Editing a minibinder against an Acb2/Tad1 hairpin domain-containing protein

The starting design was a 77-residue, three-helix minibinder modelled against an Acb2/Tad1 hairpin domain-containing protein. All structures and binding effects described here were computed, and none was measured in a laboratory.

Target sequence: MQFPVFNTEMRIPEMTYHDPNSSADIEHRFAFHPATTEEKRAEHGSVRAACKELAHKFDRDLPPGREKSLAVTKLEEAMFWGNAAIARARD

Starting design: SKELEEEMLAQALTLIRSSAKAGYTREEAEKLASKIRQAFEKLFPKDTVEEMMEKVEKTAERALKEAAEAAAKKKKQ

Predicted complex (target, then binder):
Amino acid sequence: MQFPVFNTEMRIPEMTYHDPNSSADIEHRFAFHPATTEEKRAEHGSVRAACKELAHKFDRDLPPGREKSLAVTKLEEAMFWGNAAIARARD
Amino acid sequence: SKELEEEMLAQALTLIRSSAKAGYTREEAEKLASKIRQAFEKLFPKDTVEEMMEKVEKTAERALKEAAEAAAKKKKQ
């Protein structure tokens, strides 16, 4: 049995780049925050939850830098448009 | 509804702040604000949109200033 054998299947160990500060930042940017009041909204949760989970994946899997920041920001924009689309369809 | 207004406004403000920190130029921030206005116009009465956009534009200006100050400070170190 060789210790490197299971590394051969992957070639490179999996790396993550998130930390408690970056994780908290993602939670804030993708949270529901009306003013100073914290509130749960089941109706908007599925788009927000999906985008938040993907944002955490980006935070874990992407190296720090401008491209990561842009990717997360564009995802945040997609969440805004998704929620706008849902709101428009209900009117 | 007031709840929808508050939710959409909060998302827009957070997005504007995130964009400034991500390095959007003033031109890019203005384009984003314009798109946000278009979304609000489809959802809310004109007077409500103007109130919301006043807050978005103030937030964009503040965020762009803060990003510029942070960049200048980093360059001097």
């Amino acid at each position: 049995m060789q210790f490197p054998v299971f590394n051969t299947e992957m070639r490179i160990p999996e790396m993550t780049y998130h930390d408690p500060n970056s994780s908290a930042d993602i939670e804030h940017r993708f949270a529901f925050h009306p003013a100073t009041t914290e509130e749960k909204r089941a109706e908007h949760g599925s788009v927000r939850a999906a985008c938040k989970e993907l944002a955490h994946k980006f935070d874990r899997d992407l190296p720090p830098g401008r491209e990561k920041s842009l990717a997360v920001t564009k995802l945040e924009e997609a969440m805004f448009w998704g929620n706008a689309a849902i709101a428009r369809a209900r009117d | 509804s007031k709840e929808l207004e508050e939710e959409m406004l909060a998302q827009a403000l957070t997005l504007i702040r995130s964009s400034a920190k991500a390095g959007y130029t003033r031109e890019e921030a203005e384009k984003l604000a314009s798109k946000i206005r278009q979304a609000f116009e489809k959802l809310f009465p004109k007077d409500t949109v103007e109130e919301m956009m006043e807050k978005v534009e103030k937030t964009a200006e503040r965020a762009l200033k803060e990003a510029a100050e942070a960049a200048a400070k980093k360059k001097k170190q």

The binder's first two helices lay against a helical stretch of the target from R66 to R88, with the first also reaching the target's R29 and H33. Binder residues M8, I36, A39 and F40 gathered around the target's F80, while the binder's Q11 and S18 made hydrogen bonds. Each variant was built on, and compared with, the best design so far, called the parent.

Y24R, in the loop after the binder's first helix, was predicted to diminish binding. The tyrosine had rested on the target's L70 and T73 and hydrogen-bonded to K74. The variant could not be placed with confidence, but a positive charge beside K74 may have been repelled. The parent was kept.

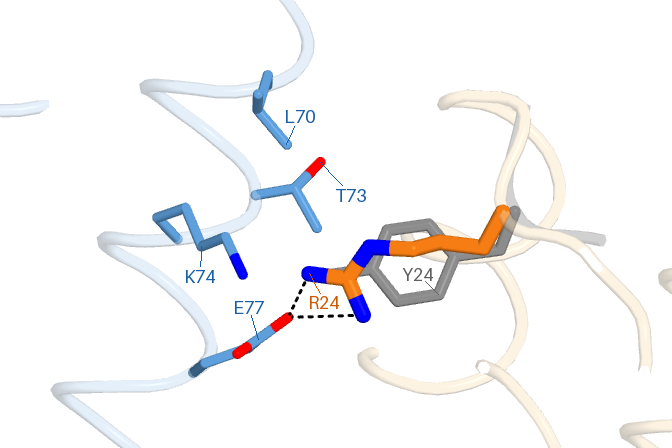
Y24R beside the target's L70, T73 and K74, with the old side chain in gray, the new one in orange and target residues in blue. Each close-up shows one of several predicted models, with close polar atoms joined by dashes; some don't hold up in repeat predictions, and the text doesn't count them.

E7S, in the first helix, was predicted to boost binding. The glutamate had only grazed the target's H44, whereas serine settled against H33 and P34. A small, neutral side chain probably let the helix approach this target loop more closely. This variant became the parent.

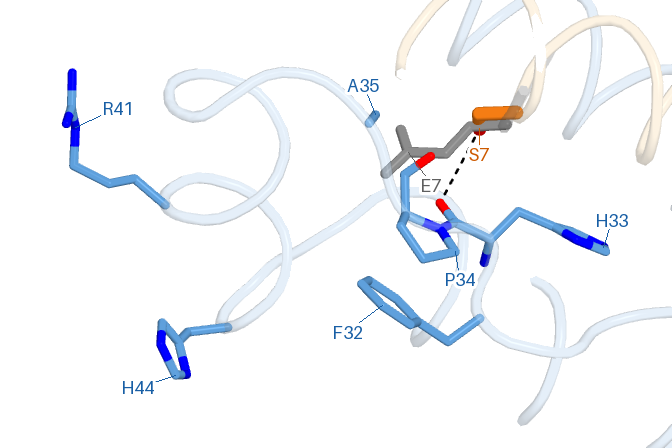
E7S near the target's H33, P34 and H44.

F40L, in the second helix, was computed to be unfavorable. Phenylalanine had packed against the target's F80, which leucine hardly reached. The binder's A39 also lost its contact with F80, although Q11 gained one. The larger, flat ring seemed to cover F80 better, and it was retained.

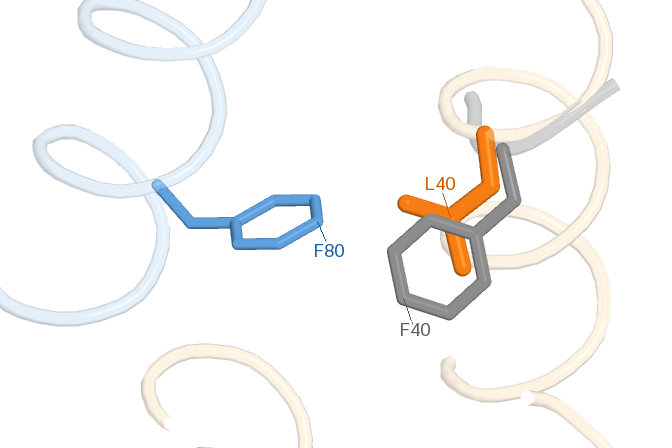
F40L next to the target's F80.

With L15A, in the first helix, predicted binding was much weaker. Leucine had lain across the target's E76 and E77, whose side chains offer nonpolar stems despite their charged tips. No reliable pose emerged, though alanine presumably left that surface uncovered. The edit was dropped.

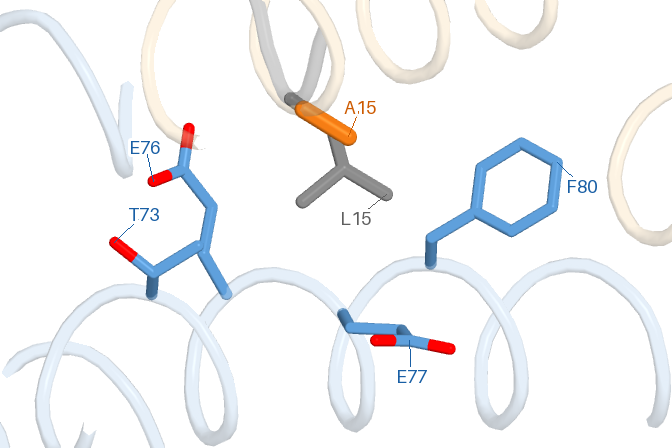
L15A laid onto the parent's pose, with the target's T73, E76, E77 and F80.

A39W, in the second helix, was strongly disfavored by the calculation. Alanine had fitted against the target's F80 and W81. The variant's placement was uncertain, and the likely reason was a lack of room for tryptophan against those two rings. Alanine stayed.

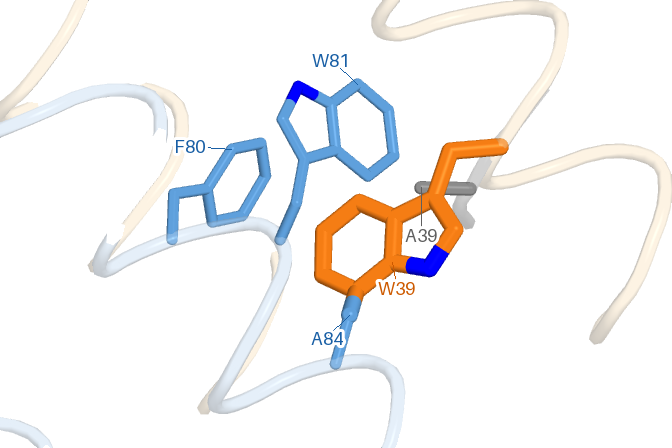
A39W with the target's F80, W81 and A84.

The G23Y variant, edited in the loop after the first helix, was expected to be a far weaker binder and was set aside. Glycine had just brushed the target's R66, and the variant had no dependable pose. So slight a contact explained little; the turn may have needed backbone angles that glycine adopts most easily.

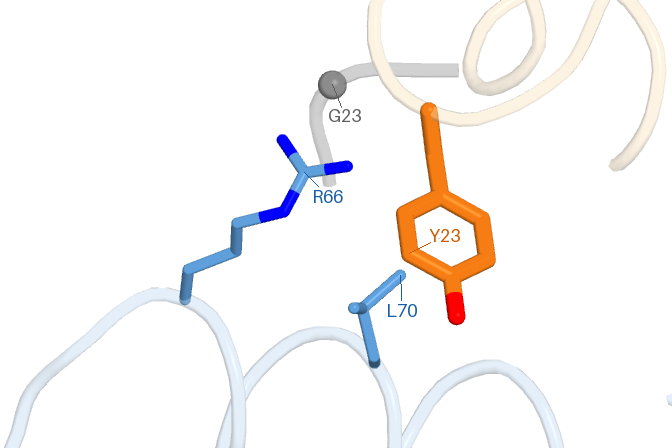
G23Y laid onto the parent's pose, near the target's R66 and L70.

T14S, in the first helix, was computed to be favorable. Threonine had leaned on the target's R29, while serine hydrogen-bonded to E76. The binder's L15 also gained a backbone-mediated hydrogen bond with E76, although Y24 lost its packing on the target's T73 and L32 its packing on E77. Removing a methyl group may have freed the hydroxyl to face the carboxylate. The edit was carried forward.

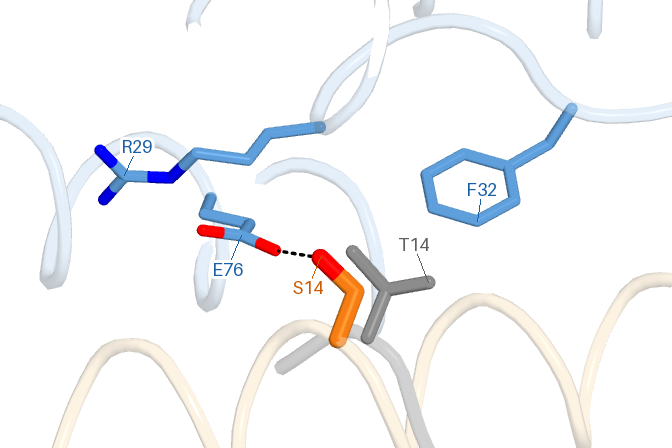
T14S with the target's R29, F32 and E76.

K75A, in the third helix, left predicted binding about unchanged. Neither residue made a lasting contact with the target. A backbone-mediated hydrogen bond appeared between the binder's A22 and the target's R66, but brought no evident benefit, and the parent stood.

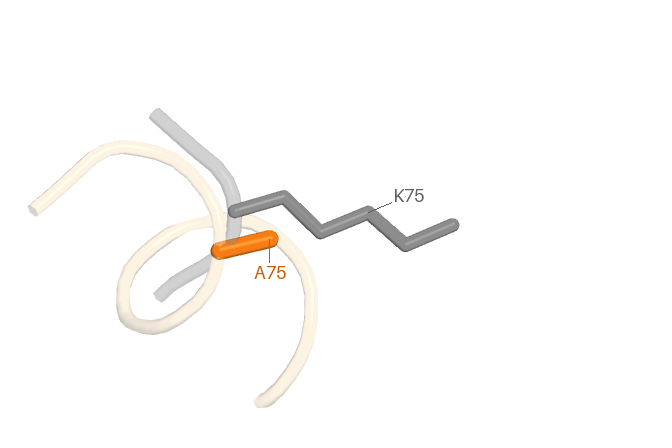
K75A, with no target residue close enough to be drawn.

L4Y in the first helix, Y24E in the loop and E41K in the second helix were made together, and predicted binding was stronger. Leucine had touched the target's A87; tyrosine kept that contact, added P34 and H44, and hydrogen-bonded to H44. Glutamate at position 24 still rested on the target's L70 and replaced the hydrogen bond to K74 with a salt bridge, a charge pairing consistent with the earlier arginine result. Position 41 had no stable target contact in either form. The binder's S7 and M8 also gained packing on the target's F32, while S7 left H33. No single edit could be credited, and all three entered the parent.

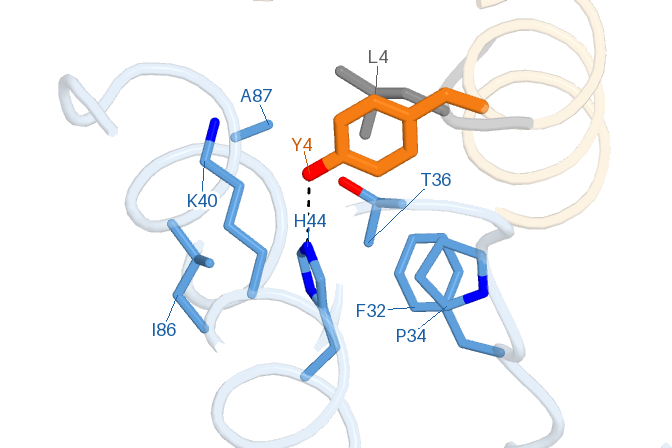
L4Y among the target's P34, H44 and A87.

L15F was predicted to diminish binding sharply. In this parent, leucine packed against the target's F80 as well as E76 and E77, and the variant gave no trustworthy pose. Together with L15A, this suggested a closely sized space, underfilled by alanine and crowded by a rigid ring. Leucine remained.

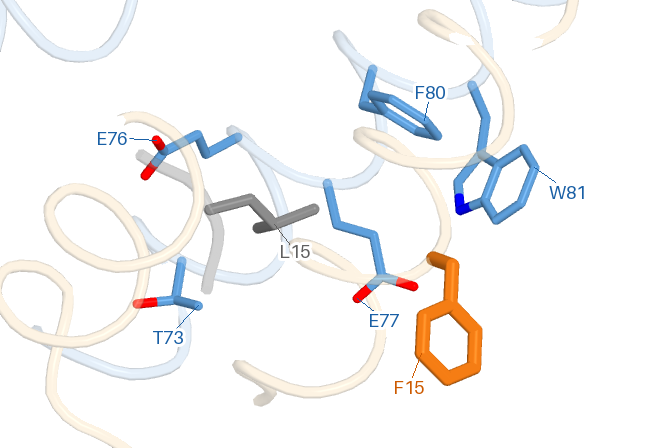
L15F laid onto the parent's pose, with the target's E76, E77 and F80.

E3D and S18D in the first helix, combined with L32V in the second, were computed to be highly unfavorable. E3 had touched the target's A35, S18 had hydrogen-bonded to R29 and E76 and rested on T73, and L32 had scarcely reached E77. The variant could not be positioned reliably. Repulsion between the new D18 and the target's E76 was plausible, but the edits were not separated, and none was kept.

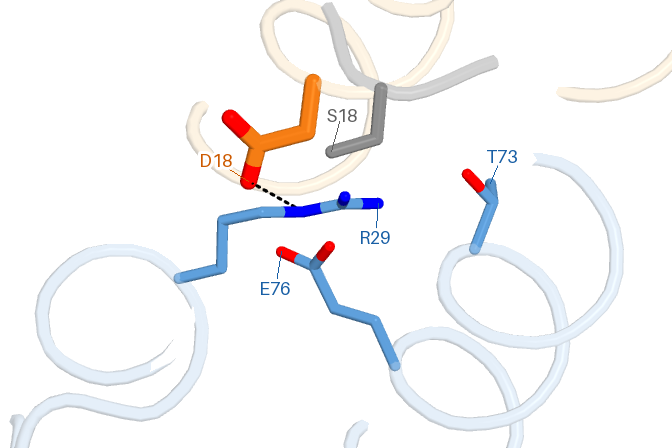
S18D with the target's R29, T73 and E76.

With Y4N, predicted binding was far weaker. Tyrosine had spanned the target's P34, H44 and A87, with a hydrogen bond to H44. The new pose was uncertain, but asparagine, although able to hydrogen-bond, probably lacked the reach and nonpolar surface to cover this patch. Tyrosine was retained.

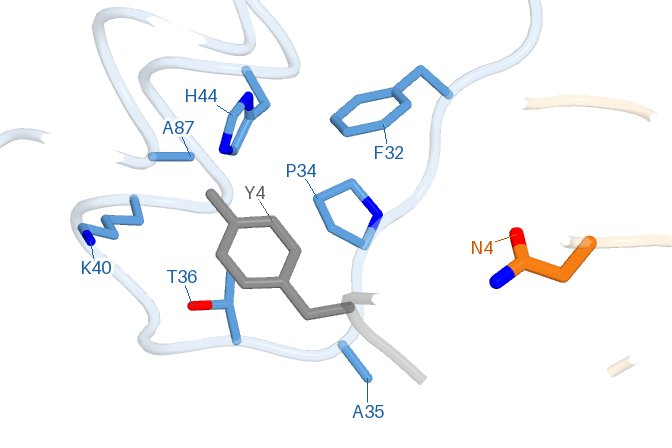
Y4N laid onto the parent's pose, with the target's P34, H44 and A87.

M8Q, in the first helix, was heavily disfavored by the calculation. Methionine had nestled among the target's F32, N83 and A84, and the variant found no convincing pose. Glutamine is similar in length, so the likely cost was burying a polar amide in a largely nonpolar site. The edit was discarded.

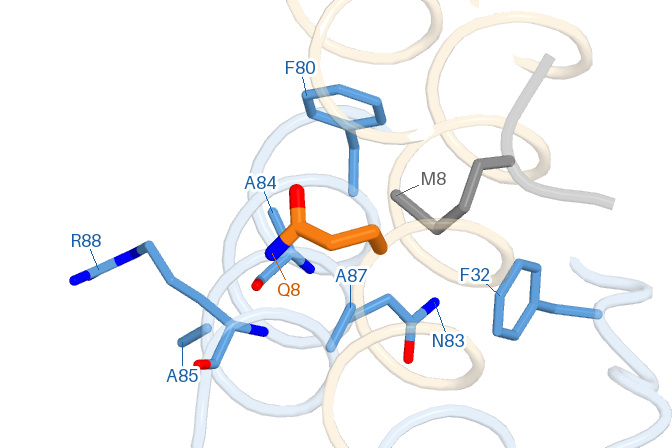
M8Q laid onto the parent's pose, with the target's F32, N83 and A84.

S7E, which restored the starting residue, was predicted to diminish binding greatly. Serine had sat against the target's F32 and P34, and the variant's placement was unresolved. As the original E7S result had suggested, a long, charged side chain seemed to fit poorly beside this loop. Serine stayed.

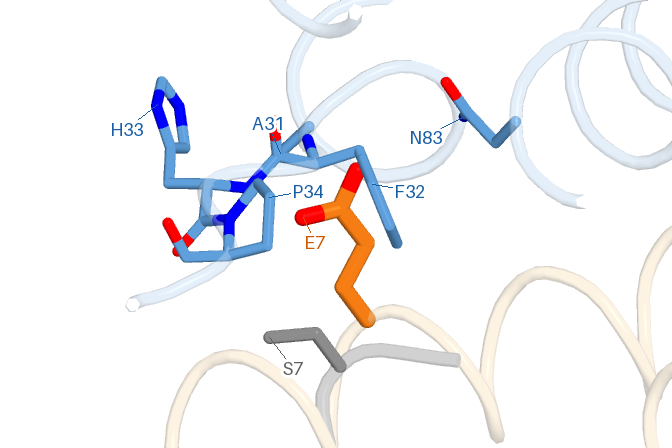
S7E laid onto the parent's pose, beside the target's F32, H33 and P34.

The S7D variant was expected to be a much weaker binder. Aspartate kept the contact with the target's F32, lost P34, and formed a hydrogen bond to the H33 backbone and a salt bridge with R48. The binder's A10 and L43 also gained contacts. However, the binder's Y4 lost its P34 packing and H44 hydrogen bond, and M8 parted from F32. The new polar contacts apparently did not repay the disruption to neighboring residues, and the parent was kept.

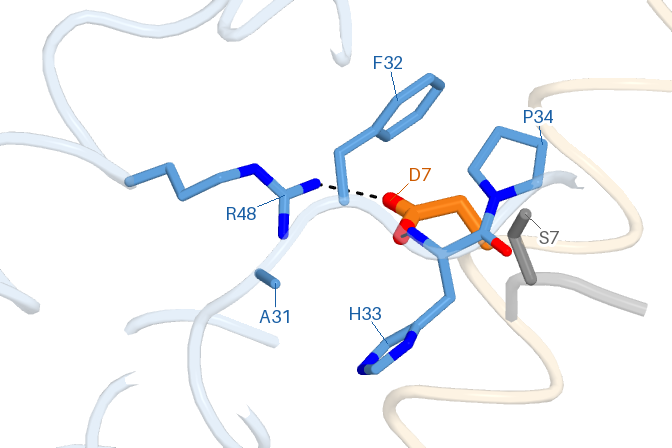
S7D with the target's F32, H33, P34 and R48.

K42G, in the second helix, was favored by the calculation. Lysine had lain against the target's R88, which glycine only skimmed. Removing a positive charge beside the arginine may have outweighed glycine's usual cost to a helix. Elsewhere, the binder's K35 gained a salt bridge with the target's E77, and E3 and Y4 reached T36, while M8 lost contact with N83. This variant became the parent.

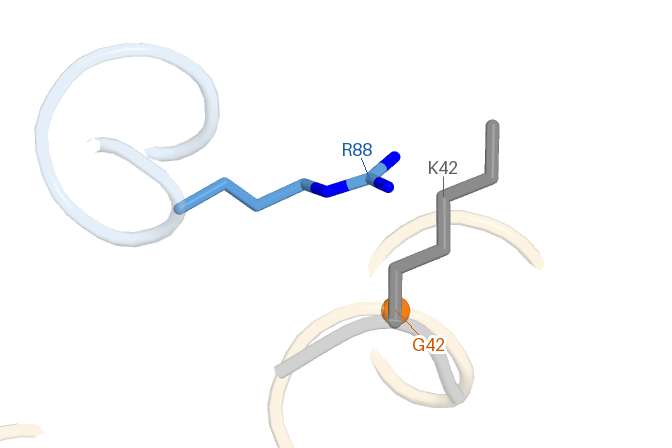
K42G near the target's R88.

I36Y, in the second helix, was computed to be very unfavorable. Isoleucine had packed on the target's F80, and no credible pose was found for the variant. Tyrosine probably overfilled the cluster around that ring, so the edit was not adopted.

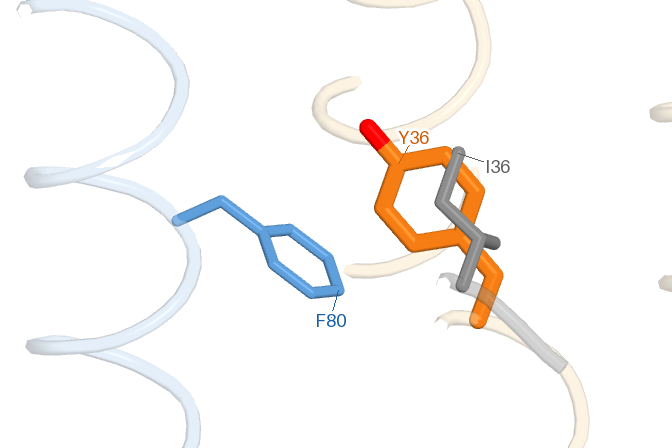
I36Y next to the target's F80.

The best design overall was the K42G variant, which carried L4Y, E7S, T14S, Y24E, E41K and K42G. Its predicted binding was far stronger than the starting design's, and its interface was modelled with confidence.

Final design: SKEYEESMLAQALSLIRSSAKAGETREEAEKLASKIRQAFKGLFPKDTVEEMMEKVEKTAERALKEAAEAAAKKKKQ

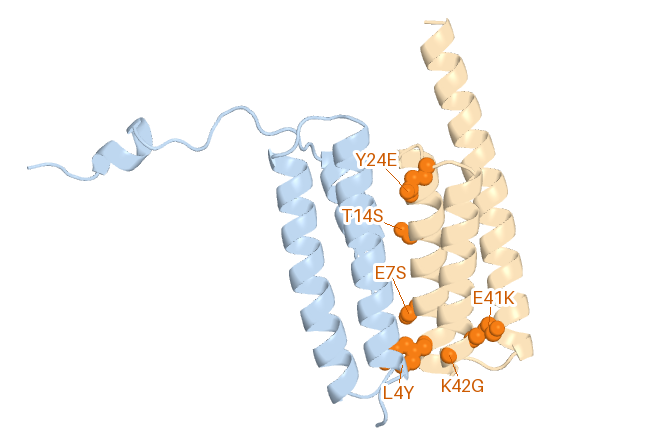
The final complex, with the target in pale blue, the binder in pale orange and side chains that differ from the start as orange spheres.

For this target, the predictions favored a closely fitted nonpolar cluster around its F80, built from the binder's M8, L15, I36, A39 and F40. Beside the target's F32, P34 and H44, they favored a far-reaching tyrosine at binder position 4 and a small, neutral serine at 7. The polar contacts of the favored design came from serines at 14 and 18 facing the target's E76, Q11 facing N83, and salt bridges from E24 to the target's K74 and K35 to its E77, although several of these were never tested alone. The predictions argued against extra bulk at binder positions 15, 23, 36 and 39, smaller side chains at 4, 15 and 40, a polar amide at 8, an acid at 7, and positive charges facing the target's K74 or R88.